The target is a DNA-binding-domain protein of the methylated-DNA-[protein]-cysteine S-methyltransferase family, from Actinomycetota. The site comprises two helices and their neighbouring loops.

Target sequence: MTPAPPGFHPHPDPTDLTPFQQAVVGVVTTLRKGEVATYAEVADDAGHPGAGQAVANVLRRVPDLPWWRVVPAGGRLYRTHAPTQAPLLRAEGVELTEDTTGRLHVDVG

Starting design, a 68-residue minibinder: SEEEKEAEAIVQKKFNAFMEYAKVAKKRGPKSIKKAKKRFESALETIKETATPKQGKEFIKKFEAYMQ

Backbone model:
């Protein structure tokens, strides 16, 4: 019961992940209901500071990850993701606020 | 059963991925090691929902041995 992220395109061979990509999977799987991390935090923990886009790529290719618990810096949800991501976060008790432009934000601390 | 074997394989893959992160943390030093230990506690809670008791004990043993 793990919904796919926008742009999901599963990797045909899940064993074809680099050590970094595996570490990203390892970090993301530790996120519990109601927890969030930024793409930058995941990239840094996985050993490649600044590789937030590479984290996003892993989330689009590896099934059964809690991708909705990973958010952009500052907590501002991407417009492409928010319609799917916001309900998932709210169901886990995560508070979302709307800014003056209509964009949804999660408190990332 | 085949369903049980498949579920165990999924859990094992999640643990193996976590250990790749643990390797990175160990190379980076004490601050990263402390964070990885905290994340392991969270991973156990998530993994225990689907892992067998035997797998959970094996994962704890392997992680603790690796990190000290």
């Amino acid at each position: 019961m793990t919904p796919a992220p926008p742009g999901f395109h599963p990797h045909p061979d899940p064993t074809d992940l680099t050590p970094f990509q595996q570490a990203v999977v390892g970090v993301v799987t530790t996120l519990r209901k109601g927890e969030v991390a930024t793409y930058a935090e995941v990239a840094d923990d996985a050993g490649h500071p600044g590789a937030g886009q590479a984290v996003a790529n892993v989330l689009r290719r590896v099934p059964d990850l809690p991708w909705w618990r990973v958010v952009p810096a500052g907590g501002r949800l991407y417009r492409t993701h928010a319609p799917t991501q916001a309900p998932l976060l709210r169901a886990e008790g995560v508070e979302l606020t709307e800014d003056t432009t209509g964009r949804l934000h999660v408190d990332v601390g | 059963s085949e369903e049980e074997k498949e579920a165990e394989a999924i859990v094992q893959k999640k643990f193996n991925a976590f250990m790749e992160y643990a390797k990175v943390a160990k190379k980076r030093g004490p601050k990263s090691i402390k964070k990885a230990k905290k994340r392991f506690e969270s991973a156990l809670e998530t993994i225990k929902e689907t892992a067998t008791p035997k797998q959970g004990k094996e994962f704890i043993k392997k992680f603790e041995a690796y990190m000290q």

All structures and changes in binding described here are computed, and none has been confirmed by measurement.

Initially, the binder's first helix lies against target Gln22, Ala23, Val25, Val27 and Thr30 and extends to target Asp44, Asp45 and Ala46. Its second helix meets target Thr30, Arg32 and Asp45. Each design mutates the parent, the best binder so far, and is compared with it.

Much weaker binding is computed for p.Ala17Glu with p.Lys35Asn. In the parent, binder Ala17 rests against target Val25 and binder Lys35 forms a salt bridge with target Asp45, whereas the variant cannot be placed reliably. A carboxylate beside valine and a lost charge pair are both plausible costs, but they are not separated here.

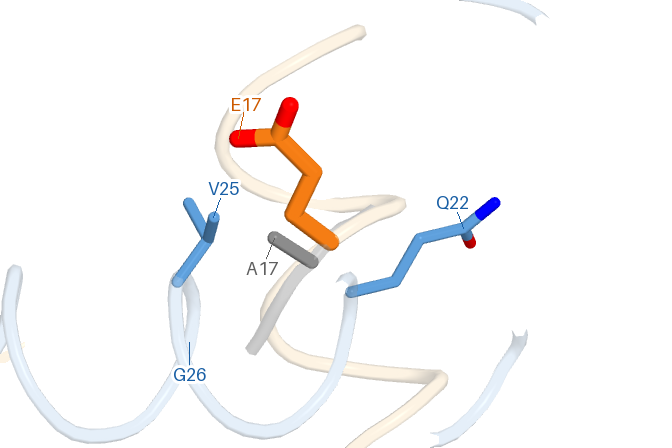
Binder p.Ala17Glu near target Gln22, Val25 and Gly26, with the old side chain gray, the new one orange and target residues blue. Throughout, dashed lines are the polar contacts of just the one model drawn; a bond that most other predictions lack is treated as absent in the text.

Given p.Lys35Arg, the model expects greatly diminished binding. Arginine keeps the charge that pairs this second-helix position with target Asp45, yet no dependable binding mode emerges. Its bulkier end group may fit poorly, although no contacts are available to show this.

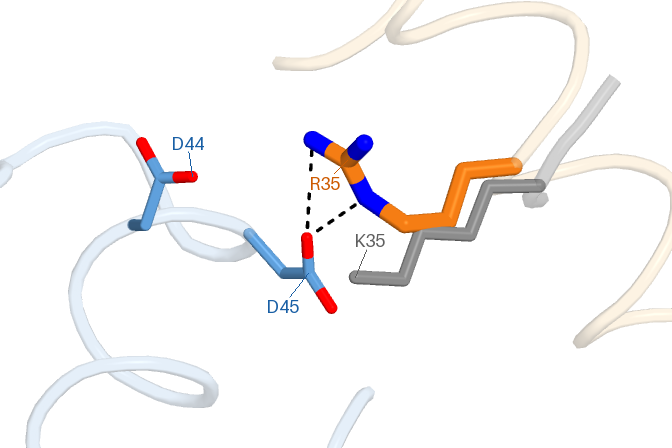
Binder p.Lys35Arg near target Asp44 and Asp45.

For the p.Lys13Phe variant, predicted affinity rises sharply. Lysine at this first-helix position has no steady partner, while phenylalanine lies against target Pro14, Leu17 and Val25, a nonpolar patch that probably suits the ring. Further along, binder Ala17, Phe18 and Val24 gain contacts with target Gln22, Gly26 and Gly47, respectively, although binder Lys35 sits less closely against target Asp45. This design becomes the parent.

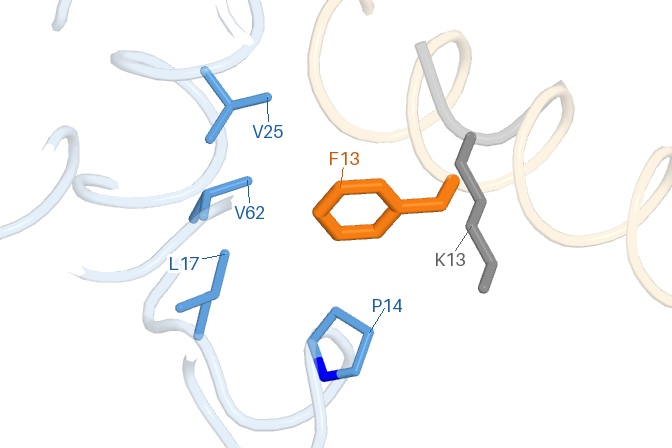
Binder p.Lys13Phe near target Pro14, Leu17, Val25 and Val62.

Essentially unaltered binding is computed for p.Lys14Asn. The binder's lysine only grazes target Asp64 and the asparagine only grazes target Thr29, so neither appears to contribute much. The parent is kept.

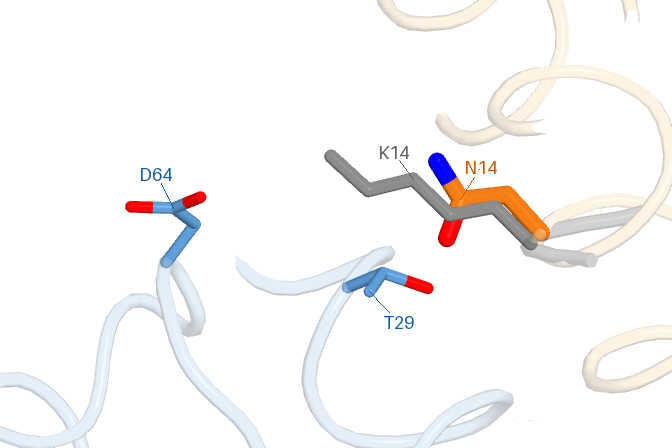
Binder p.Lys14Asn near target Thr29 and Asp64.

Given p.Arg28Lys, expected binding is about the same. Both side chains reach from the first helix to form a salt bridge with target Asp44 and a hydrogen bond to its backbone, suggesting that either cation serves. Arginine is retained.

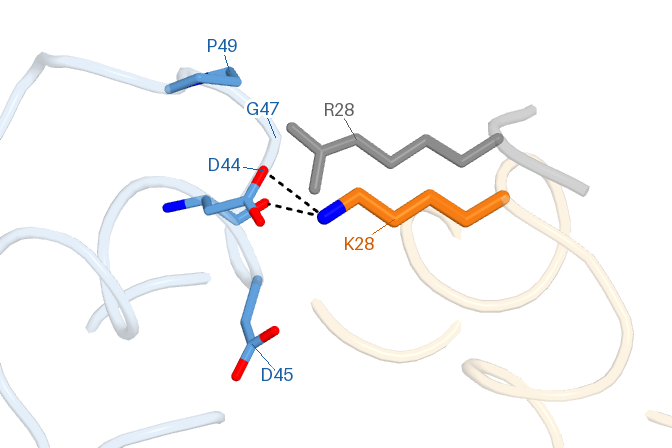
Binder p.Arg28Lys near target Asp44, Asp45, Gly47 and Pro49.

For the p.Ser42Asn variant, predicted affinity stays level. This second-helix position still contacts target Thr30 and Arg32, but its hydrogen bond moves from the arginine to the threonine backbone. The apparently even trade is not carried forward.

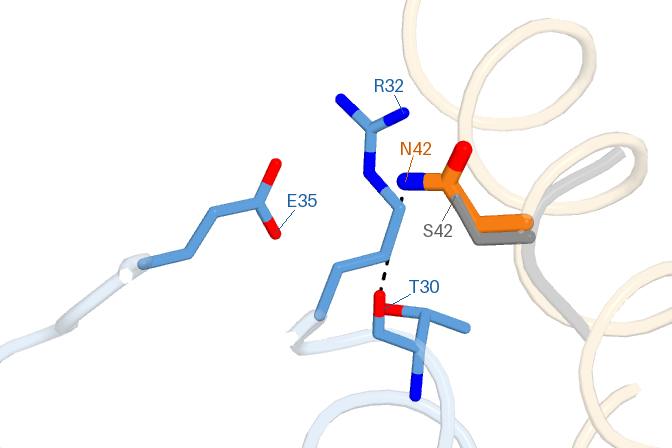
Binder p.Ser42Asn near target Thr30, Arg32 and Glu35.

Much weaker binding is computed for p.Glu20Lys. The binder's glutamate lies against target Pro19, Gln22 and Ala23, and lysine loses the proline contact. Binder Ala17, Phe18 and Val24 also give up their recently gained contacts. These glutamate partners lie at the start of a target helix, where the helix dipole generally favors negative charge, so the reversal may unsettle the binder's first helix.

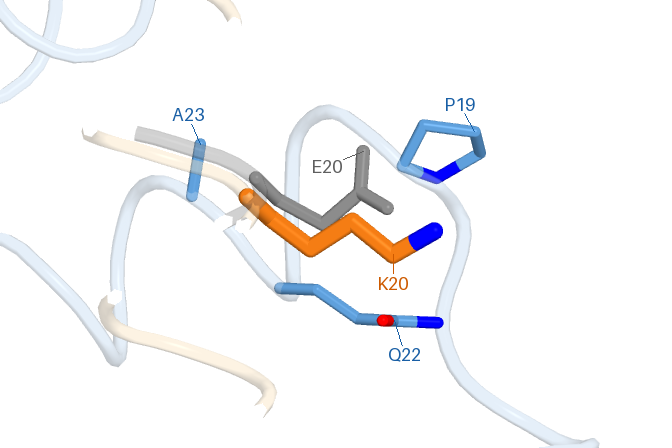
Binder p.Glu20Lys near target Pro19, Gln22 and Ala23.

Given p.Glu41Arg, the model expects little change in binding. Neither side chain at this second-helix position steadily touches the target, which probably explains why this charge reversal is tolerated.

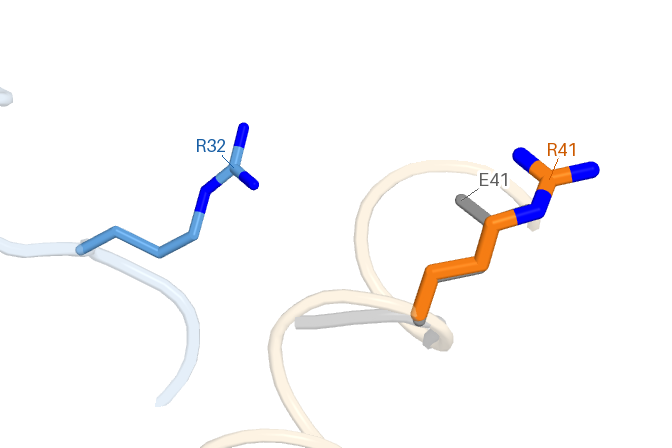
Binder p.Glu41Arg near target Arg32.

For the p.Glu41Gln variant, modelled affinity stays level. The neutral amide also finds no lasting partner, and although binder Lys35 regains close contact with target Asp45, the parent stands.

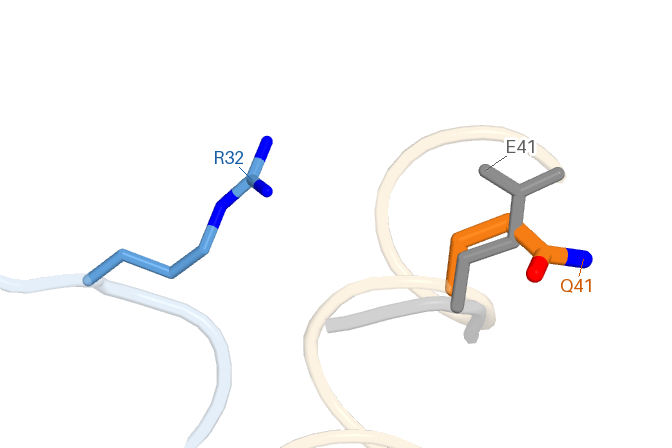
Binder p.Glu41Gln near target Arg32.

Far weaker binding is computed for p.Ala17His with p.Glu20Leu. In the parent, binder Ala17 fits against target Gln22 and Val25, and binder Glu20 against target Pro19, Gln22 and Ala23. The variant has no trustworthy placement. Histidine may crowd a tight space and leucine may remove a useful charge, but neither can be blamed individually.

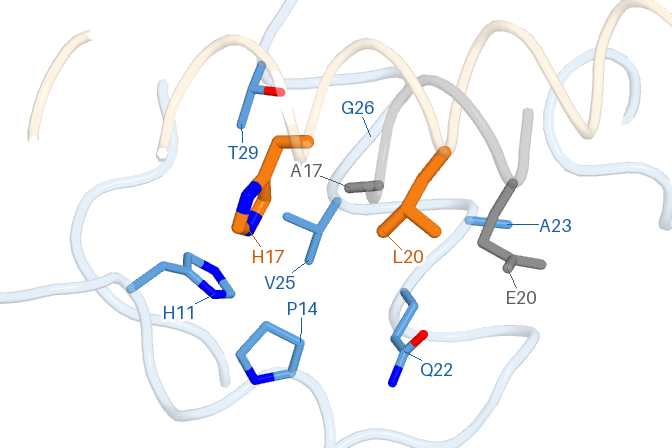
Binder p.Ala17His and p.Glu20Leu near target Gln22, Ala23, Val25 and Gly26.

Given p.Ser42His, expected binding is essentially unaltered. Like serine, histidine contacts target Thr30 and Arg32 and hydrogen-bonds to the latter, so there seems to be room for a larger polar group. Serine stays.

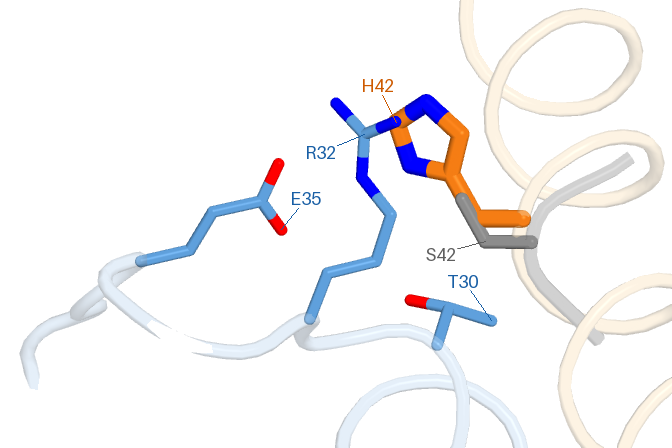
Binder p.Ser42His near target Thr30, Arg32 and Glu35.

For the variant combining p.Phe13Lys and p.Ser42Asp, predicted affinity falls steeply. It removes the ring that covers target Pro14, Leu17 and Val25 and puts a charge at the position facing target Thr30 and Arg32. No reliable complex is obtained. Losing the ring would fit the earlier gain from adding it, but the aspartate may also contribute.

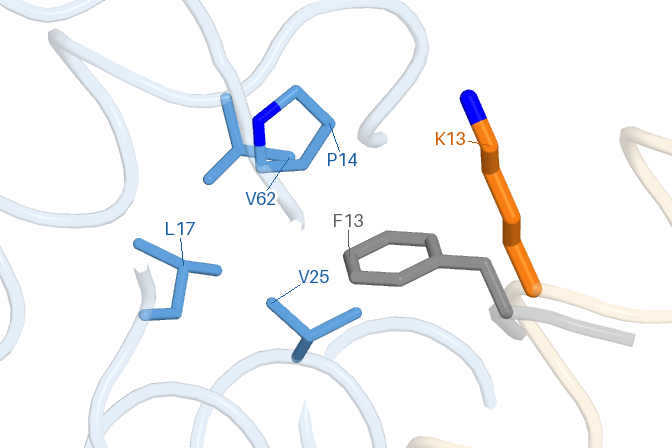
Binder p.Phe13Lys near target Pro14, Leu17, Val25 and Val62.

Tighter binding is computed for p.Leu44Lys with p.Ile47Leu. Neither second-helix position steadily contacts the target before or after. Elsewhere, binder Lys14 and Lys35 settle against target Thr29 and Asp45, respectively, while binder Val24 leaves target Gly47 and binder Ser42 loses its hydrogen bond to target Arg32. These shifts do not clearly explain the gain, which may arise within the binder's own fold. Both mutations enter the parent.

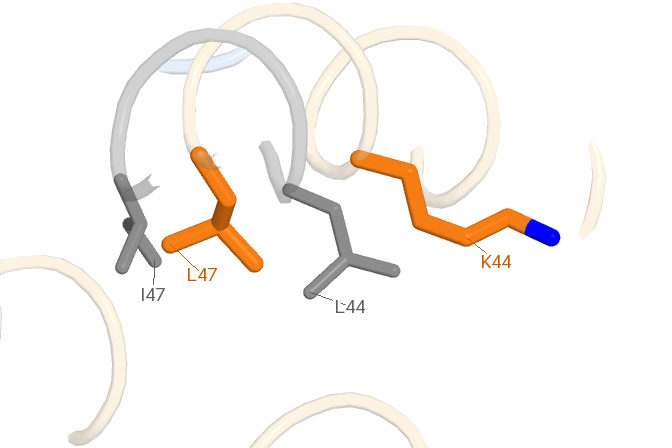
Binder p.Leu44Lys and p.Ile47Leu, with no target residue close enough to be drawn.

Given p.Val11Ala, the model expects about the same binding. This first-helix position stays off the interface with either residue. The hydrogen bond from binder Ser42 to target Arg32 returns without evident benefit, and valine is kept.

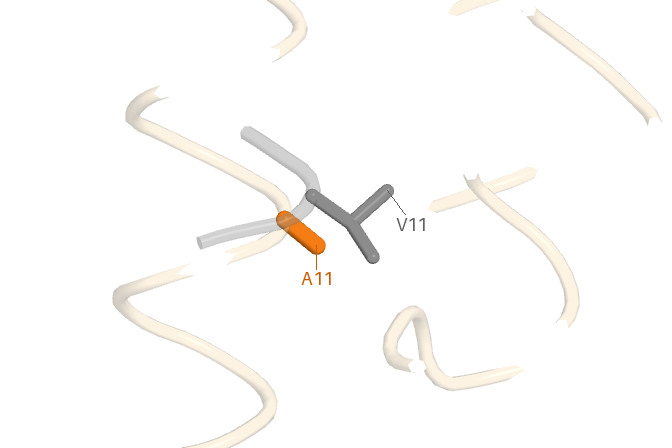
Binder p.Val11Ala, with no target residue close enough to be drawn.

For the p.Ala43Leu variant, predicted affinity rises. Alanine scarcely reaches target Thr30, whereas leucine rests against it. Binder Thr46 now also contacts that threonine and hydrogen-bonds to the backbone of target Thr29, and binder Glu45 gains a salt bridge with target Arg32. The larger nonpolar side chain probably fills a gap and seats the second helix better. This design becomes the parent.

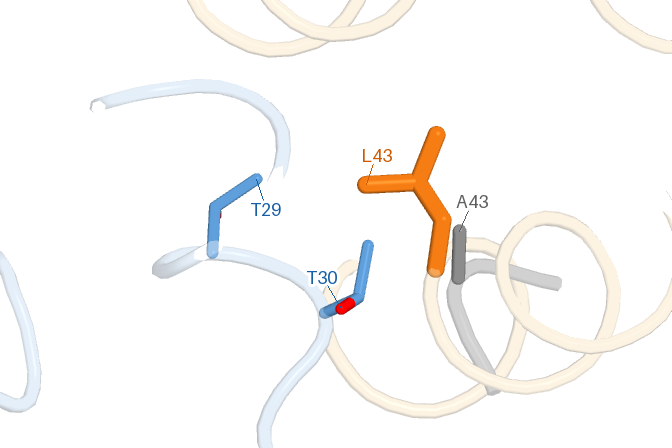
Binder p.Ala43Leu near target Thr29 and Thr30.

Essentially unaltered binding is computed for p.Asn16Ser with p.Tyr21Phe, both in the first helix. Binder position 16 merely brushes target Gln22 in either form, and phenylalanine keeps the tyrosine's contacts with target Ala23, Val27 and Asp45, suggesting that the hydroxyl is dispensable. Binder Ile10 gains contact with target His11, and binder Arg39 switches a salt bridge from target Asp45 to target Glu35. Neither mutation is adopted.

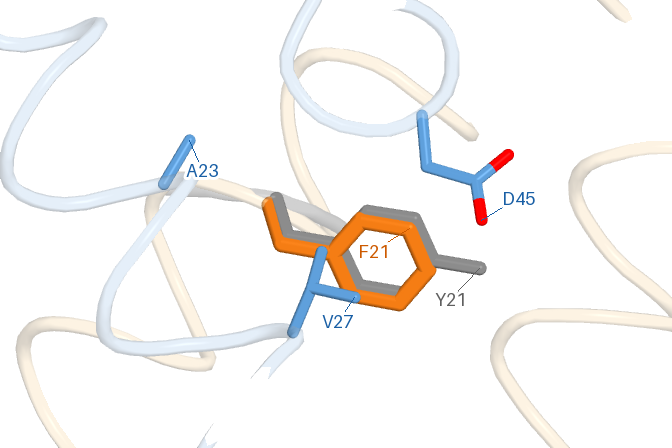
Binder p.Tyr21Phe near target Ala23, Val27 and Asp45.

Given p.Phe13Tyr with p.Lys35His, expected binding changes little. Tyrosine retains the ring's contacts with target Pro14, Val25 and Val62, though not Leu17. Histidine gives up the lysine's salt bridges with target Glu41 and Asp45 and only skims the latter. Those bridges appear dispensable in this parent, unless the two mutations offset each other. The parent is unchanged.

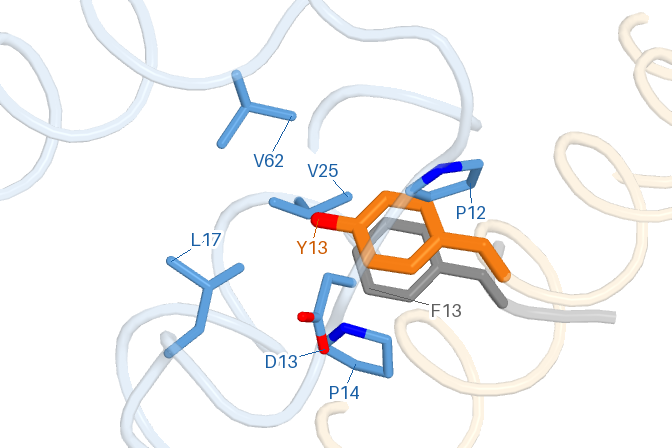
Binder p.Phe13Tyr near target Pro14, Leu17, Val25 and Val62.

For the p.Phe13Lys variant, predicted affinity stays about level. The ring's contacts with target Pro14, Leu17, Val25 and Val62 give way to a glancing touch on target Thr15, and binder Ala17 and Phe18 lose target Gln22 and Gly26, respectively. The contacts do not explain why this costs so little, although the mutations now in the second helix may make the binder less reliant on the ring. Phenylalanine is retained.

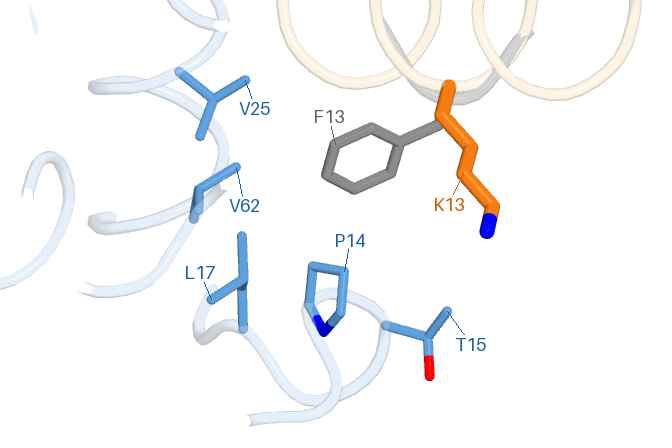
Binder p.Phe13Lys near target Pro14, Thr15, Leu17, Val25 and Val62.

The best design overall carries p.Lys13Phe, p.Ala43Leu, p.Leu44Lys and p.Ile47Leu, and is predicted to bind far better than the starting design, with a confidently modelled interface.

Its sequence: SEEEKEAEAIVQFKFNAFMEYAKVAKKRGPKSIKKAKKRFESLKETLKETATPKQGKEFIKKFEAYMQ

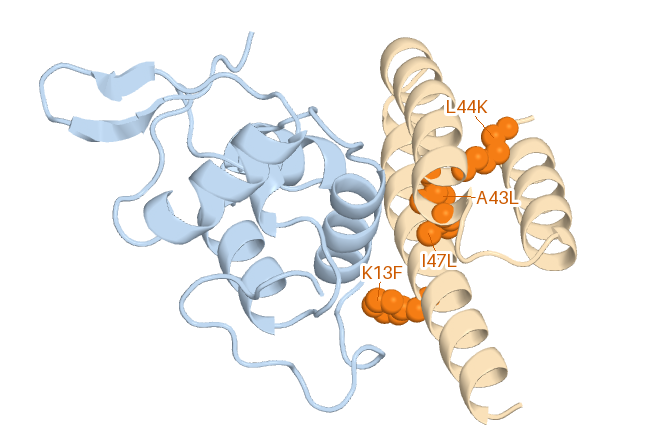
The whole final complex, with the target pale blue, the binder pale orange and side chains that differ from the start as orange spheres.

The predictions favor a binder that covers the target's nonpolar surface with both helices. On the first, they favor an aromatic ring at binder position 13 over target Pro14, Leu17, Val25 and Val62, although it matters less once the second helix is improved. Small Ala17 and acidic Glu20 are best kept, and binder position 21 appears to accept tyrosine or phenylalanine. On the second helix, they favor leucine at position 43 against target Thr30, together with the binder's Lys44 and Leu47 pair, whose separate roles are unknown. Binder cations at positions 28, 35 and 39 face target Glu41, Asp44 and Asp45, while binder position 42 accepts serine, asparagine or histidine. Binder Phe18, Val24, Arg39, Glu45 and Thr46 also form the interface but are never varied.

The predictions disfavor lysine at binder position 20 and, at least in the starting design, arginine at position 35. Bulky or charged residues at position 17 and aspartate at position 42 are also suspect, though each appears only alongside another mutation.